Scientist: The target is ferrous iron transport protein A from Saprospirales: MRLNNYSMHLLQLKKNESARIVDYLDKELASRLLTLGLLPETKLTYIRKAPFGGAHYIKFNGHAIALRENEALSIIIEKI

The starting binder is a nanobody: QVQLVESGGGLVQAGGSLRLSCAASGFTFSQHNMWWYRQAPGKEREWVAAIDPDGGGTWYADSVKGRFTISRDNAKNTVYLQMNSLKPEDTAVYYCNVYIRRRGLPGYTYWGQGTQVTVSA

The predicted pose of the binder on its target:
Amino acid sequence: MRLNNYSMHLLQLKKNESARIVDYLDKELASRLLTLGLLPETKLTYIRKAPFGGAHYIKFNGHAIALRENEALSIIIEKI
Amino acid sequence: QVQLVESGGGLVQAGGSLRLSCAASGFTFSQHNMWWYRQAPGKEREWVAAIDPDGGGTWYADSVKGRFTISRDNAKNTVYLQMNSLKPEDTAVYYCNVYIRRRGLPGYTYWGQGTQVTVSA
């Protein structure tokens, strides 16, 4: 049985870890994330935080996206 | 029912400190991430801080790193935001929230009603 049932957010991933998108914390941000191609069930890999500023880089299907802090924290995931 | 109630807001001079509390009920608090957000007049809500279920993992917006500290007391079902070195740009309504997904149902984000923080120059 699972040890816990809490939903993870994207920044709980470590560098080079992969996950599947489950949901979004903030419905307004979900619209923009969907437009970027970050759909439910999308598999992604966390790459790194930018050295200056709040951007977080992820990769999916050979496609790389820089996410702002607000966006990254709003993505609910399940670790693969 | 899920309920989140923020408290501890107020008027404070720049450079001052405040400690916000968010009392939670209606769910298994110790199994969930908790977030703080804020919203200034005429602006979008912005993320401030997050904390994992056991309190070992914390995350902060760049704008508050080094000044704000999120913590939780799972015995009291309460999450806290210690705000130090406050600036006028920290003026906002502060909200806690939680995302809960129960088996067989859609997930939902629950928000408190907020507590006003006003930082005077």

Numbering runs sequentially along each chain, with no antibody scheme. How does the binder sit?

Colleague: The structures and effects on binding here are a prediction model's guesses, presumably sensible but not measured. In the binder's CDR1, Asn33 hydrogen-bonds to the target's Gln12 and Ser7 backbone, while Trp35 rests against target His9, Leu25 and Ile76. CDR3 lies along target Val22, Asp23 and Leu25. Trp59 in CDR2 covers target His9, Leu11 and Gln12, and framework Trp47 meets the target helix bearing Leu73.

Scientist: The first step gives the binder proline in place of Tyr99 and tyrosine in place of Arg101. What happens?

Colleague: Tyr99 hydrogen-bonds to target Asp23 and touches Ile76, while Arg101 leans on target Val22. The variant is predicted to bind far worse, with no reliable placement. Proline removes the aromatic ring and may distort CDR3, though either swap could be responsible.

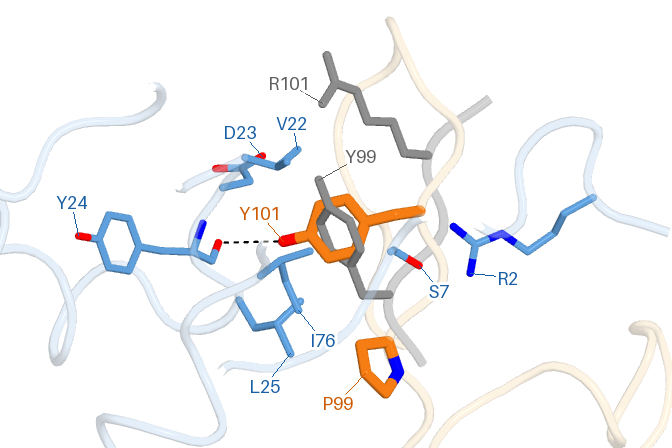
Tyrosine in place of Arg101 and proline in place of Tyr99 near target Val22, Asp23 and Ile76, with old side chains gray, new ones orange and target residues blue. Throughout, dashed lines are the polar contacts of just the one model drawn; a bond that most other predictions lack is treated as absent in the text.

Scientist: What about aspartate in place of Gln31 and threonine in place of Asn33?

Colleague: Gln31 has no lasting contact, whereas Asn33 bonds to target Ser7 and Gln12. Predicted binding is much worse than for the start. Asp31 finds no partner, and Thr33 touches target His9 without either hydrogen bond, perhaps because its hydroxyl cannot reach as far as the amide.

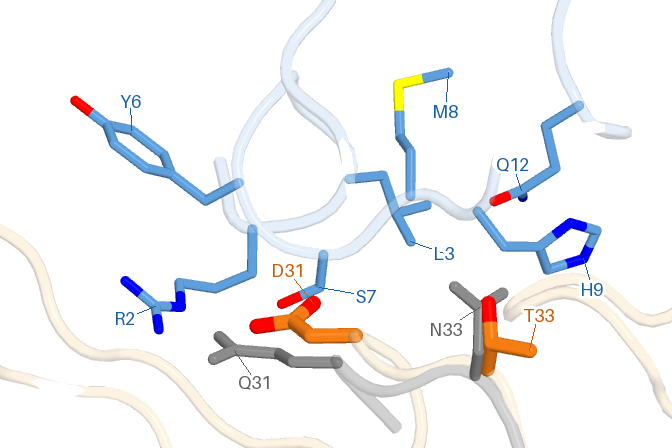
Threonine in place of Asn33 and aspartate in place of Gln31, with target Ser7, His9 and Gln12.

Scientist: And arginine in place of Asn97, with lysine in place of Arg101?

Colleague: Asn97 grazes target Leu25, and Arg101 contacts target Val22. This pair is predicted to bind far worse. The nanobody docks differently, with Lys101 against target Tyr6 and Ser7. Arg97 forms a salt bridge with target Glu41 and bonds to the Val22 backbone, but lies near the target's positive Arg20. These contacts apparently make a poor substitute for the original arrangement.

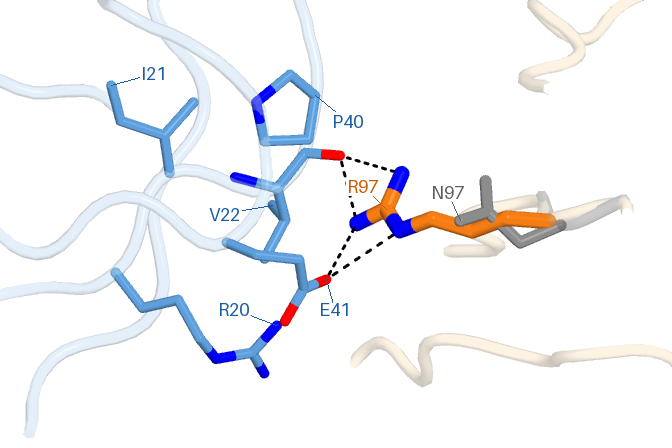
Arginine in place of Asn97 near target Arg20, Val22 and Glu41, with the old binder laid onto the new pose.

Scientist: Suppose threonine in place of Asn33 comes with serine in place of Gln31?

Colleague: Again Asn33 holds target Ser7 and Gln12 while Gln31 is free, and again the variant is predicted to bind far worse. Thr33 meets target His9, Ser31 stays unengaged, and binder Asp52 takes over from Trp59 at target Gln12. Two similar outcomes with different residues at 31 cast suspicion on the threonine.

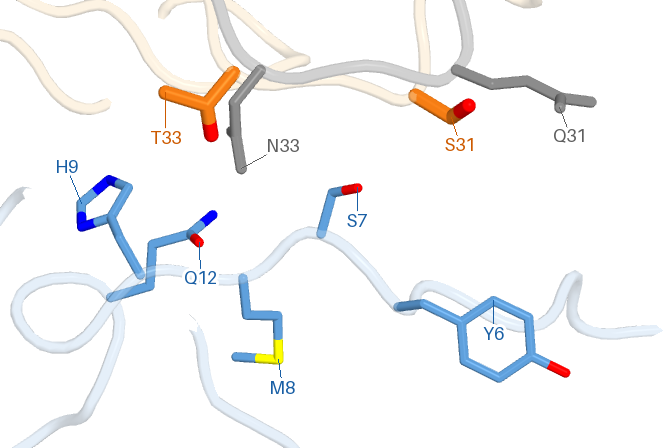
Threonine in place of Asn33 and serine in place of Gln31, with target Ser7, His9 and Gln12.

Scientist: How about leucine in place of Asn33 and glutamine in place of Gly107?

Colleague: Asn33 has those hydrogen bonds, and Gly107 only brushes target Asp23. Binding is predicted to be much worse, and no dependable pose emerges. Leucine is about asparagine's size, but its side chain cannot hydrogen-bond, which may be part of the cost.

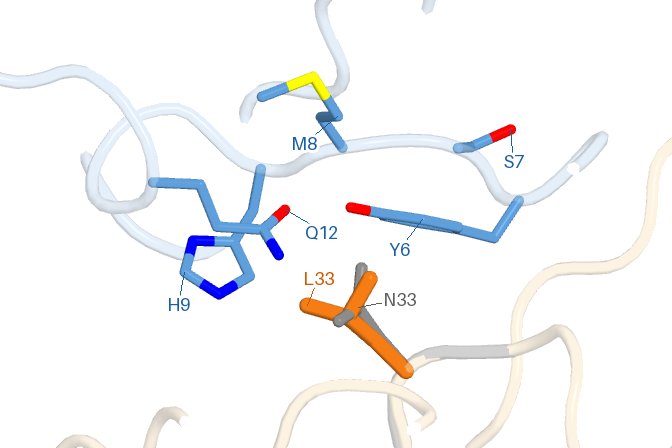
Leucine in place of Asn33, overlaid on the earlier pose near target Ser7 and Gln12.

Scientist: And leucine in place of Asn33 with phenylalanine in place of Pro53?

Colleague: Unlike Asn33, Pro53 has no steady target partner here. This variant too is predicted to bind far worse, with its position uncertain. The missing amide is the common suspect, although replacing proline could also loosen CDR2.

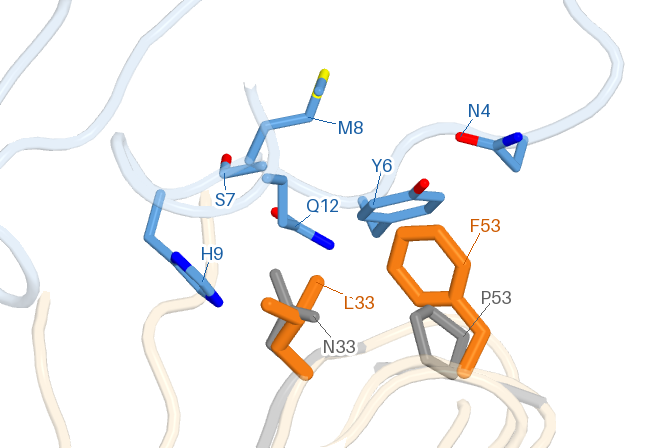
Leucine in place of Asn33 and phenylalanine in place of Pro53, overlaid on the earlier pose near target Tyr6 and Gln12.

Scientist: What does phenylalanine in place of Trp35 do, alongside leucine in place of Pro53?

Colleague: Trp35 covers target His9, Leu25 and Ile76, while Pro53 is unengaged. The prediction is for far worse binding. Phe35 keeps target His9 and Leu25 and trades Ile76 for Leu73, and Leu53 makes no stable contact. So modest a change in contacts doesn't explain the drop.

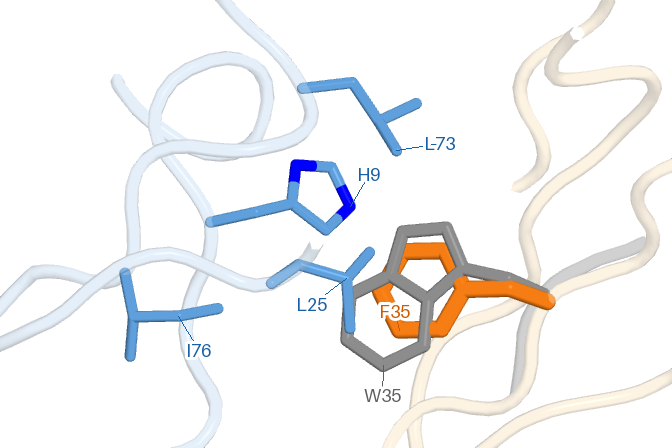
Phenylalanine in place of Trp35, with target His9, Leu25, Leu73 and Ile76.

Scientist: What about aspartate in place of Trp35 and histidine in place of Arg101?

Colleague: Trp35 sits on that same patch, and Arg101 on target Val22. This design is predicted to bind better, so both swaps enter the running best. Asp35 hydrogen-bonds to target His9, while His101 skims target Ser7 and Val22. The pose shifts: binder Trp47 gains target Leu11, binder Asp52 reaches target Tyr6, and binder Trp59 bonds to the target's Gln12 backbone. Binder Asn33 and Tyr37 let go of target Ser7 and Leu25, respectively. A carboxylate plausibly suits the histidine ring, but the two swaps cannot be credited separately.

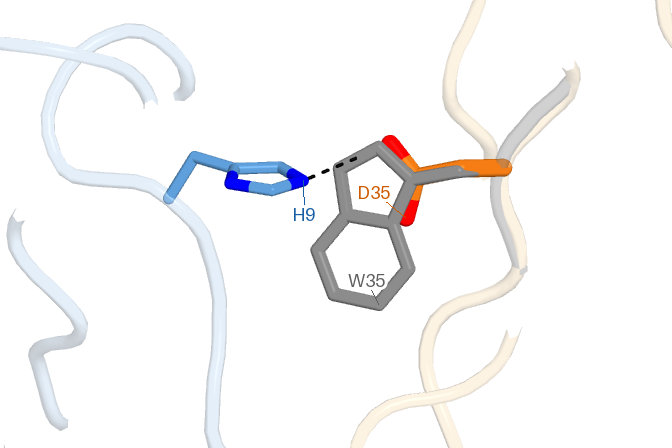
Aspartate in place of Trp35 beside target His9, with the old binder laid onto the new pose.

Scientist: From there, what about tryptophan in place of Asp35 and tyrosine in place of Asp52?

Colleague: Asp35 bonds to target His9, and Asp52 touches target Tyr6. Against the new running best, this is predicted to bind far worse and has no convincing pose. Two bulky rings may crowd the shifted interface, besides removing the carboxylate that holds His9.

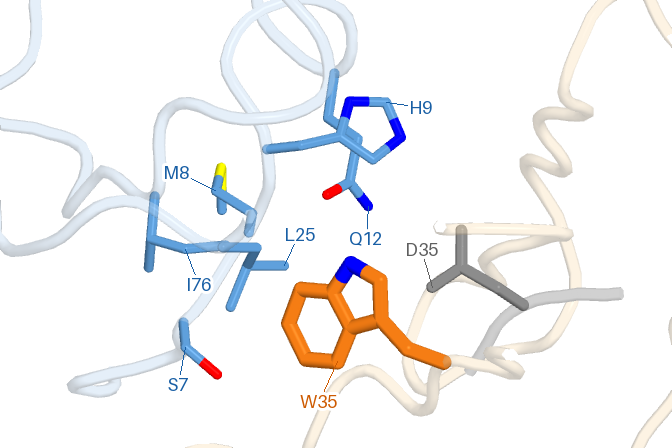
Tryptophan in place of Asp35, with target His9, Leu25 and Ile76.

Scientist: And glutamate in place of Asp35, with proline in place of Arg103?

Colleague: Asp35 holds target His9, and Arg103 has no regular partner. Much worse binding is predicted. Yet Glu35 keeps the hydrogen bond and packing with His9, and Pro103 stays off the target, so the contacts offer no explanation. The longer acid might fit awkwardly, or proline might reshape CDR3.

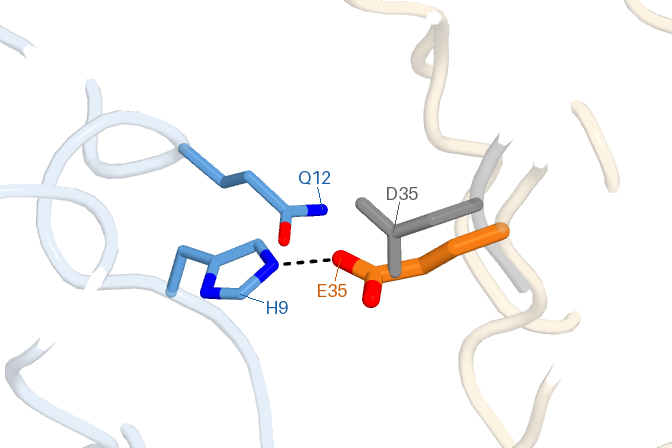
Glutamate in place of Asp35, with target His9 and Gln12.

Scientist: How does methionine in place of Pro53 fare with leucine in place of Gly107?

Colleague: Pro53 now rests on target Tyr6, and Gly107 just reaches target Asp23. The pair is predicted to bind far worse. Met53 keeps Tyr6, Leu107 covers target Val22, Asp23 and Ile76, and binder His101 bonds to target Glu78. However, binder Asn33 loses its bond to target Gln12, and binder Asp35 and Asp52 lose packing. Those losses may outweigh the gains.

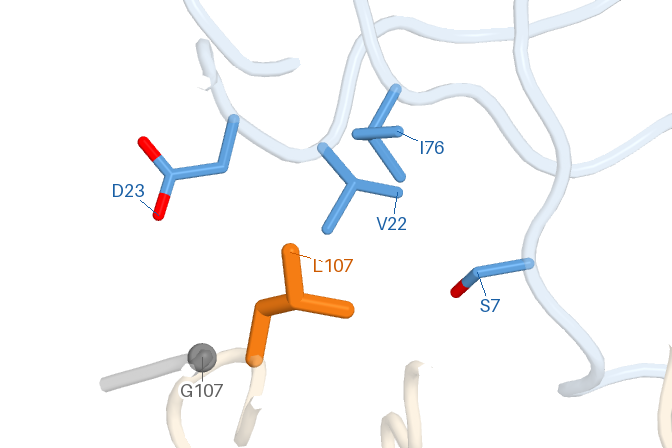
Leucine in place of Gly107, with target Val22, Asp23 and Ile76.

Scientist: What about valine in place of Asn33 and serine in place of Pro53?

Colleague: Asn33 touches target Met8 and bonds to Gln12, while Pro53 meets target Tyr6. Predicted binding is far worse, with no trustworthy pose. Valine lacks the amide and serine lacks the rigid ring, and either absence could matter.

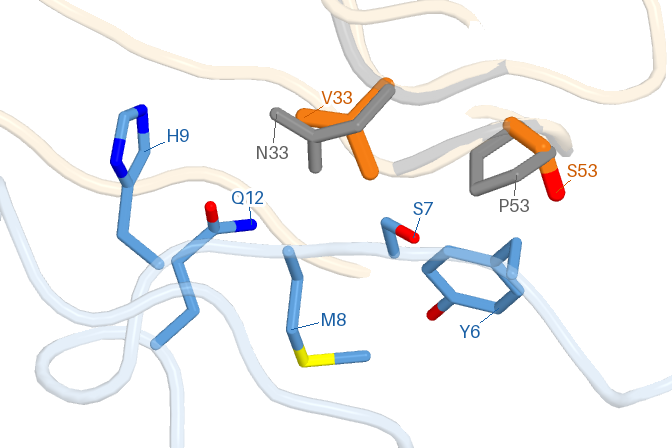
Valine in place of Asn33 and serine in place of Pro53, overlaid on the earlier pose near target Tyr6, Met8 and Gln12.

Scientist: And arginine in place of Asp52, with leucine in place of Gly107?

Colleague: Asp52 contacts target Tyr6, and Gly107 hardly meets target Asp23. The result is predicted to bind better and becomes the running best, carrying both swaps. Arg52 lies along target Tyr6 and Met8, bonds to the Gln12 backbone and forms a salt bridge with Glu17, despite the target's nearby Lys14 and Lys79. Leu107 again covers target Val22, Asp23 and Ile76, and the backbone of binder Gly56 bonds to target Lys14. Arginine's reach and charge probably help. Since the same leucine fares badly alongside Met53, its packing alone doesn't guarantee a gain.

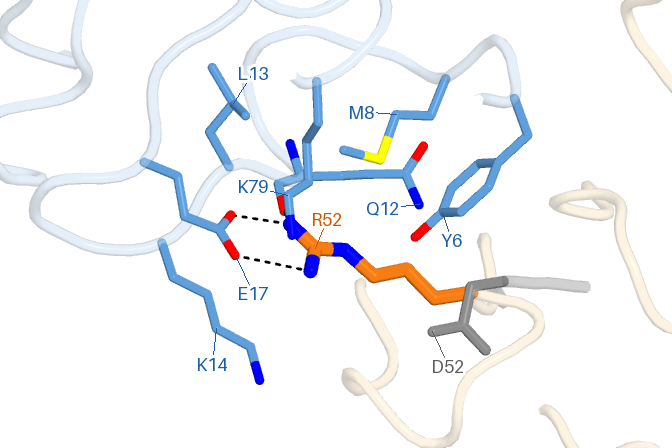
Arginine in place of Asp52, with target Tyr6, Met8, Gln12 and Glu17.

Scientist: What follows from aspartate in place of Pro53 and phenylalanine in place of Leu107?

Colleague: Pro53 sits against target Tyr6, and Leu107 against target Val22, Asp23 and Ile76. This step is predicted to bind far worse, and the binder cannot be placed with confidence. Aspartate may pack poorly on tyrosine, or phenylalanine may be too large for leucine's spot.

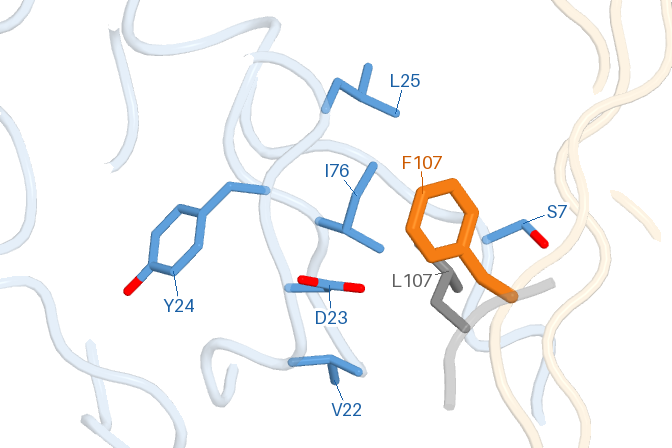
Phenylalanine in place of Leu107, with target Val22, Asp23 and Ile76.

Scientist: How about arginine in place of Asn33 and leucine in place of Pro53?

Colleague: Both old residues touch target Tyr6, and Asn33 also contacts target Met8 and bonds to Gln12. Binding is expected to be far worse, with no settled pose. A long cation may not fit where the small amide sits, though losing proline clouds the cause.

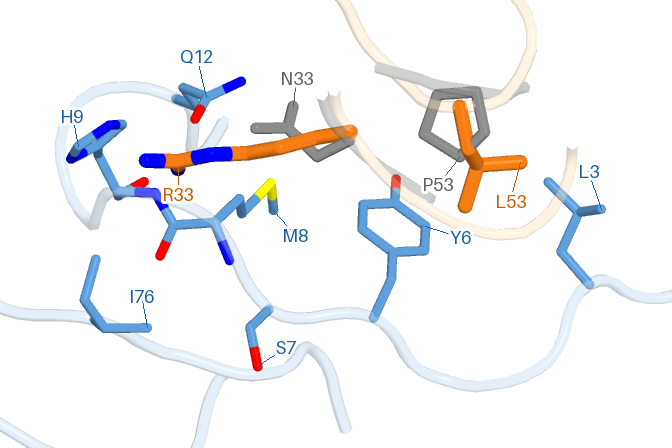
Arginine in place of Asn33 and leucine in place of Pro53, overlaid on the earlier pose near target Tyr6, Met8 and Gln12.

Scientist: And tyrosine in place of both Arg52 and Leu107?

Colleague: Arg52 spans target Tyr6, Met8, Gln12 and Glu17, while Leu107 covers the patch around target Val22. The double tyrosine is predicted to bind much worse and finds no clear docking position. Tyrosine cannot make the salt bridge, and a ring at 107 may again be too bulky.

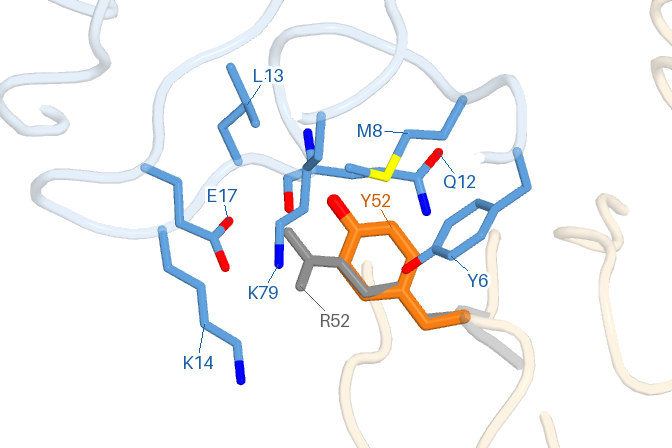
Tyrosine in place of Arg52, overlaid on the earlier pose near target Tyr6, Gln12 and Glu17.

Scientist: What about alanine in place of Gly56 and aspartate in place of His101?

Colleague: Gly56 bonds through its backbone to target Lys14, and His101 touches target Val22 and bonds to Glu78. Far worse binding is predicted, without a credible pose. Aspartate could repel Glu78, and alanine might disfavor a backbone shape that glycine allows.

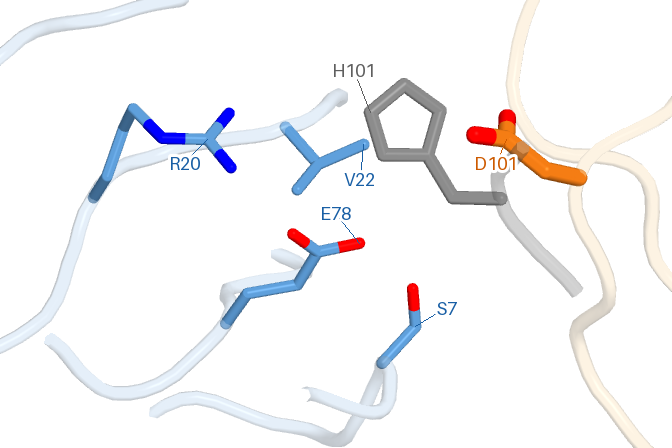
Aspartate in place of His101, overlaid on the earlier pose near target Val22 and Glu78.

Scientist: And threonine in place of Tyr99, with valine in place of Leu107?

Colleague: Tyr99 lies over target His9, Leu25 and Ile76, and Leu107 over target Val22, Asp23 and Ile76. This variant is predicted to bind far worse. Thr99 retains only Ile76, Val107 loses Val22, and binder Arg52 comes off target Tyr6 and Met8. Despite some new contacts elsewhere, the shorter side chains probably leave this largely hydrophobic surface poorly covered.

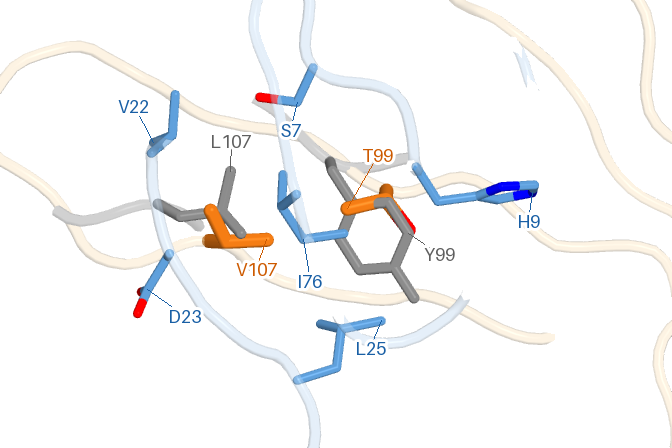
Valine in place of Leu107 and threonine in place of Tyr99, with target His9, Val22, Leu25 and Ile76.

Scientist: Which design is best overall?

Colleague: The one with aspartate in place of Trp35, arginine in place of Asp52, histidine in place of Arg101 and leucine in place of Gly107. It is predicted to bind far better than the start, with a confidently modelled interface.

Its sequence is: QVQLVESGGGLVQAGGSLRLSCAASGFTFSQHNMDWYRQAPGKEREWVAAIRPDGGGTWYADSVKGRFTISRDNAKNTVYLQMNSLKPEDTAVYYCNVYIHRRGLPLYTYWGQGTQVTVSA

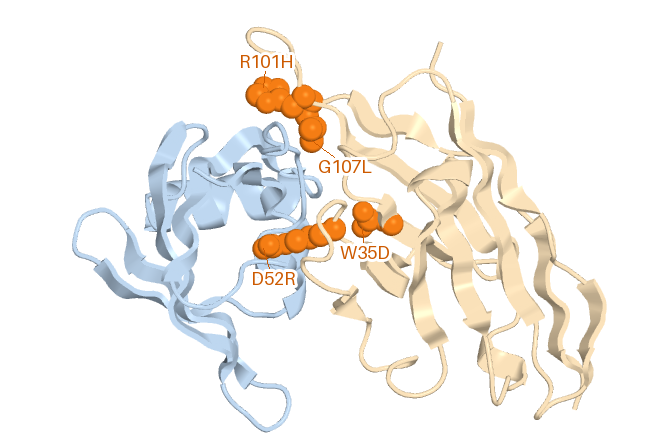
The whole final complex, with the target pale blue, the binder pale orange and side chains that differ from the start as orange spheres.

Scientist: So what does this target want from a binder?

Colleague: The swaps come in pairs, so each position's preference is an inference. Facing the target's Tyr6 to Glu17 stretch, the predictions favor well-placed polar groups: an amide at binder position 33 for target Gln12, a short acid at 35 for target His9, and arginine at 52 to lie along target Tyr6 and Met8 and reach Glu17. They favor keeping binder Pro53 and Gly56. Binder Trp47 and Trp59, never varied, pack around target Leu11.

For the target's Val22, Leu25 and Ile76 surface, they favor an aromatic ring at binder position 99 and a leucine-sized aliphatic chain at 107, with histidine at 101 bonding to target Glu78. They argue against replacing Asn33, lengthening Asp35, putting tyrosine at 52 or an acid at 101, shrinking 99 and 107 together, or making 107 aromatic.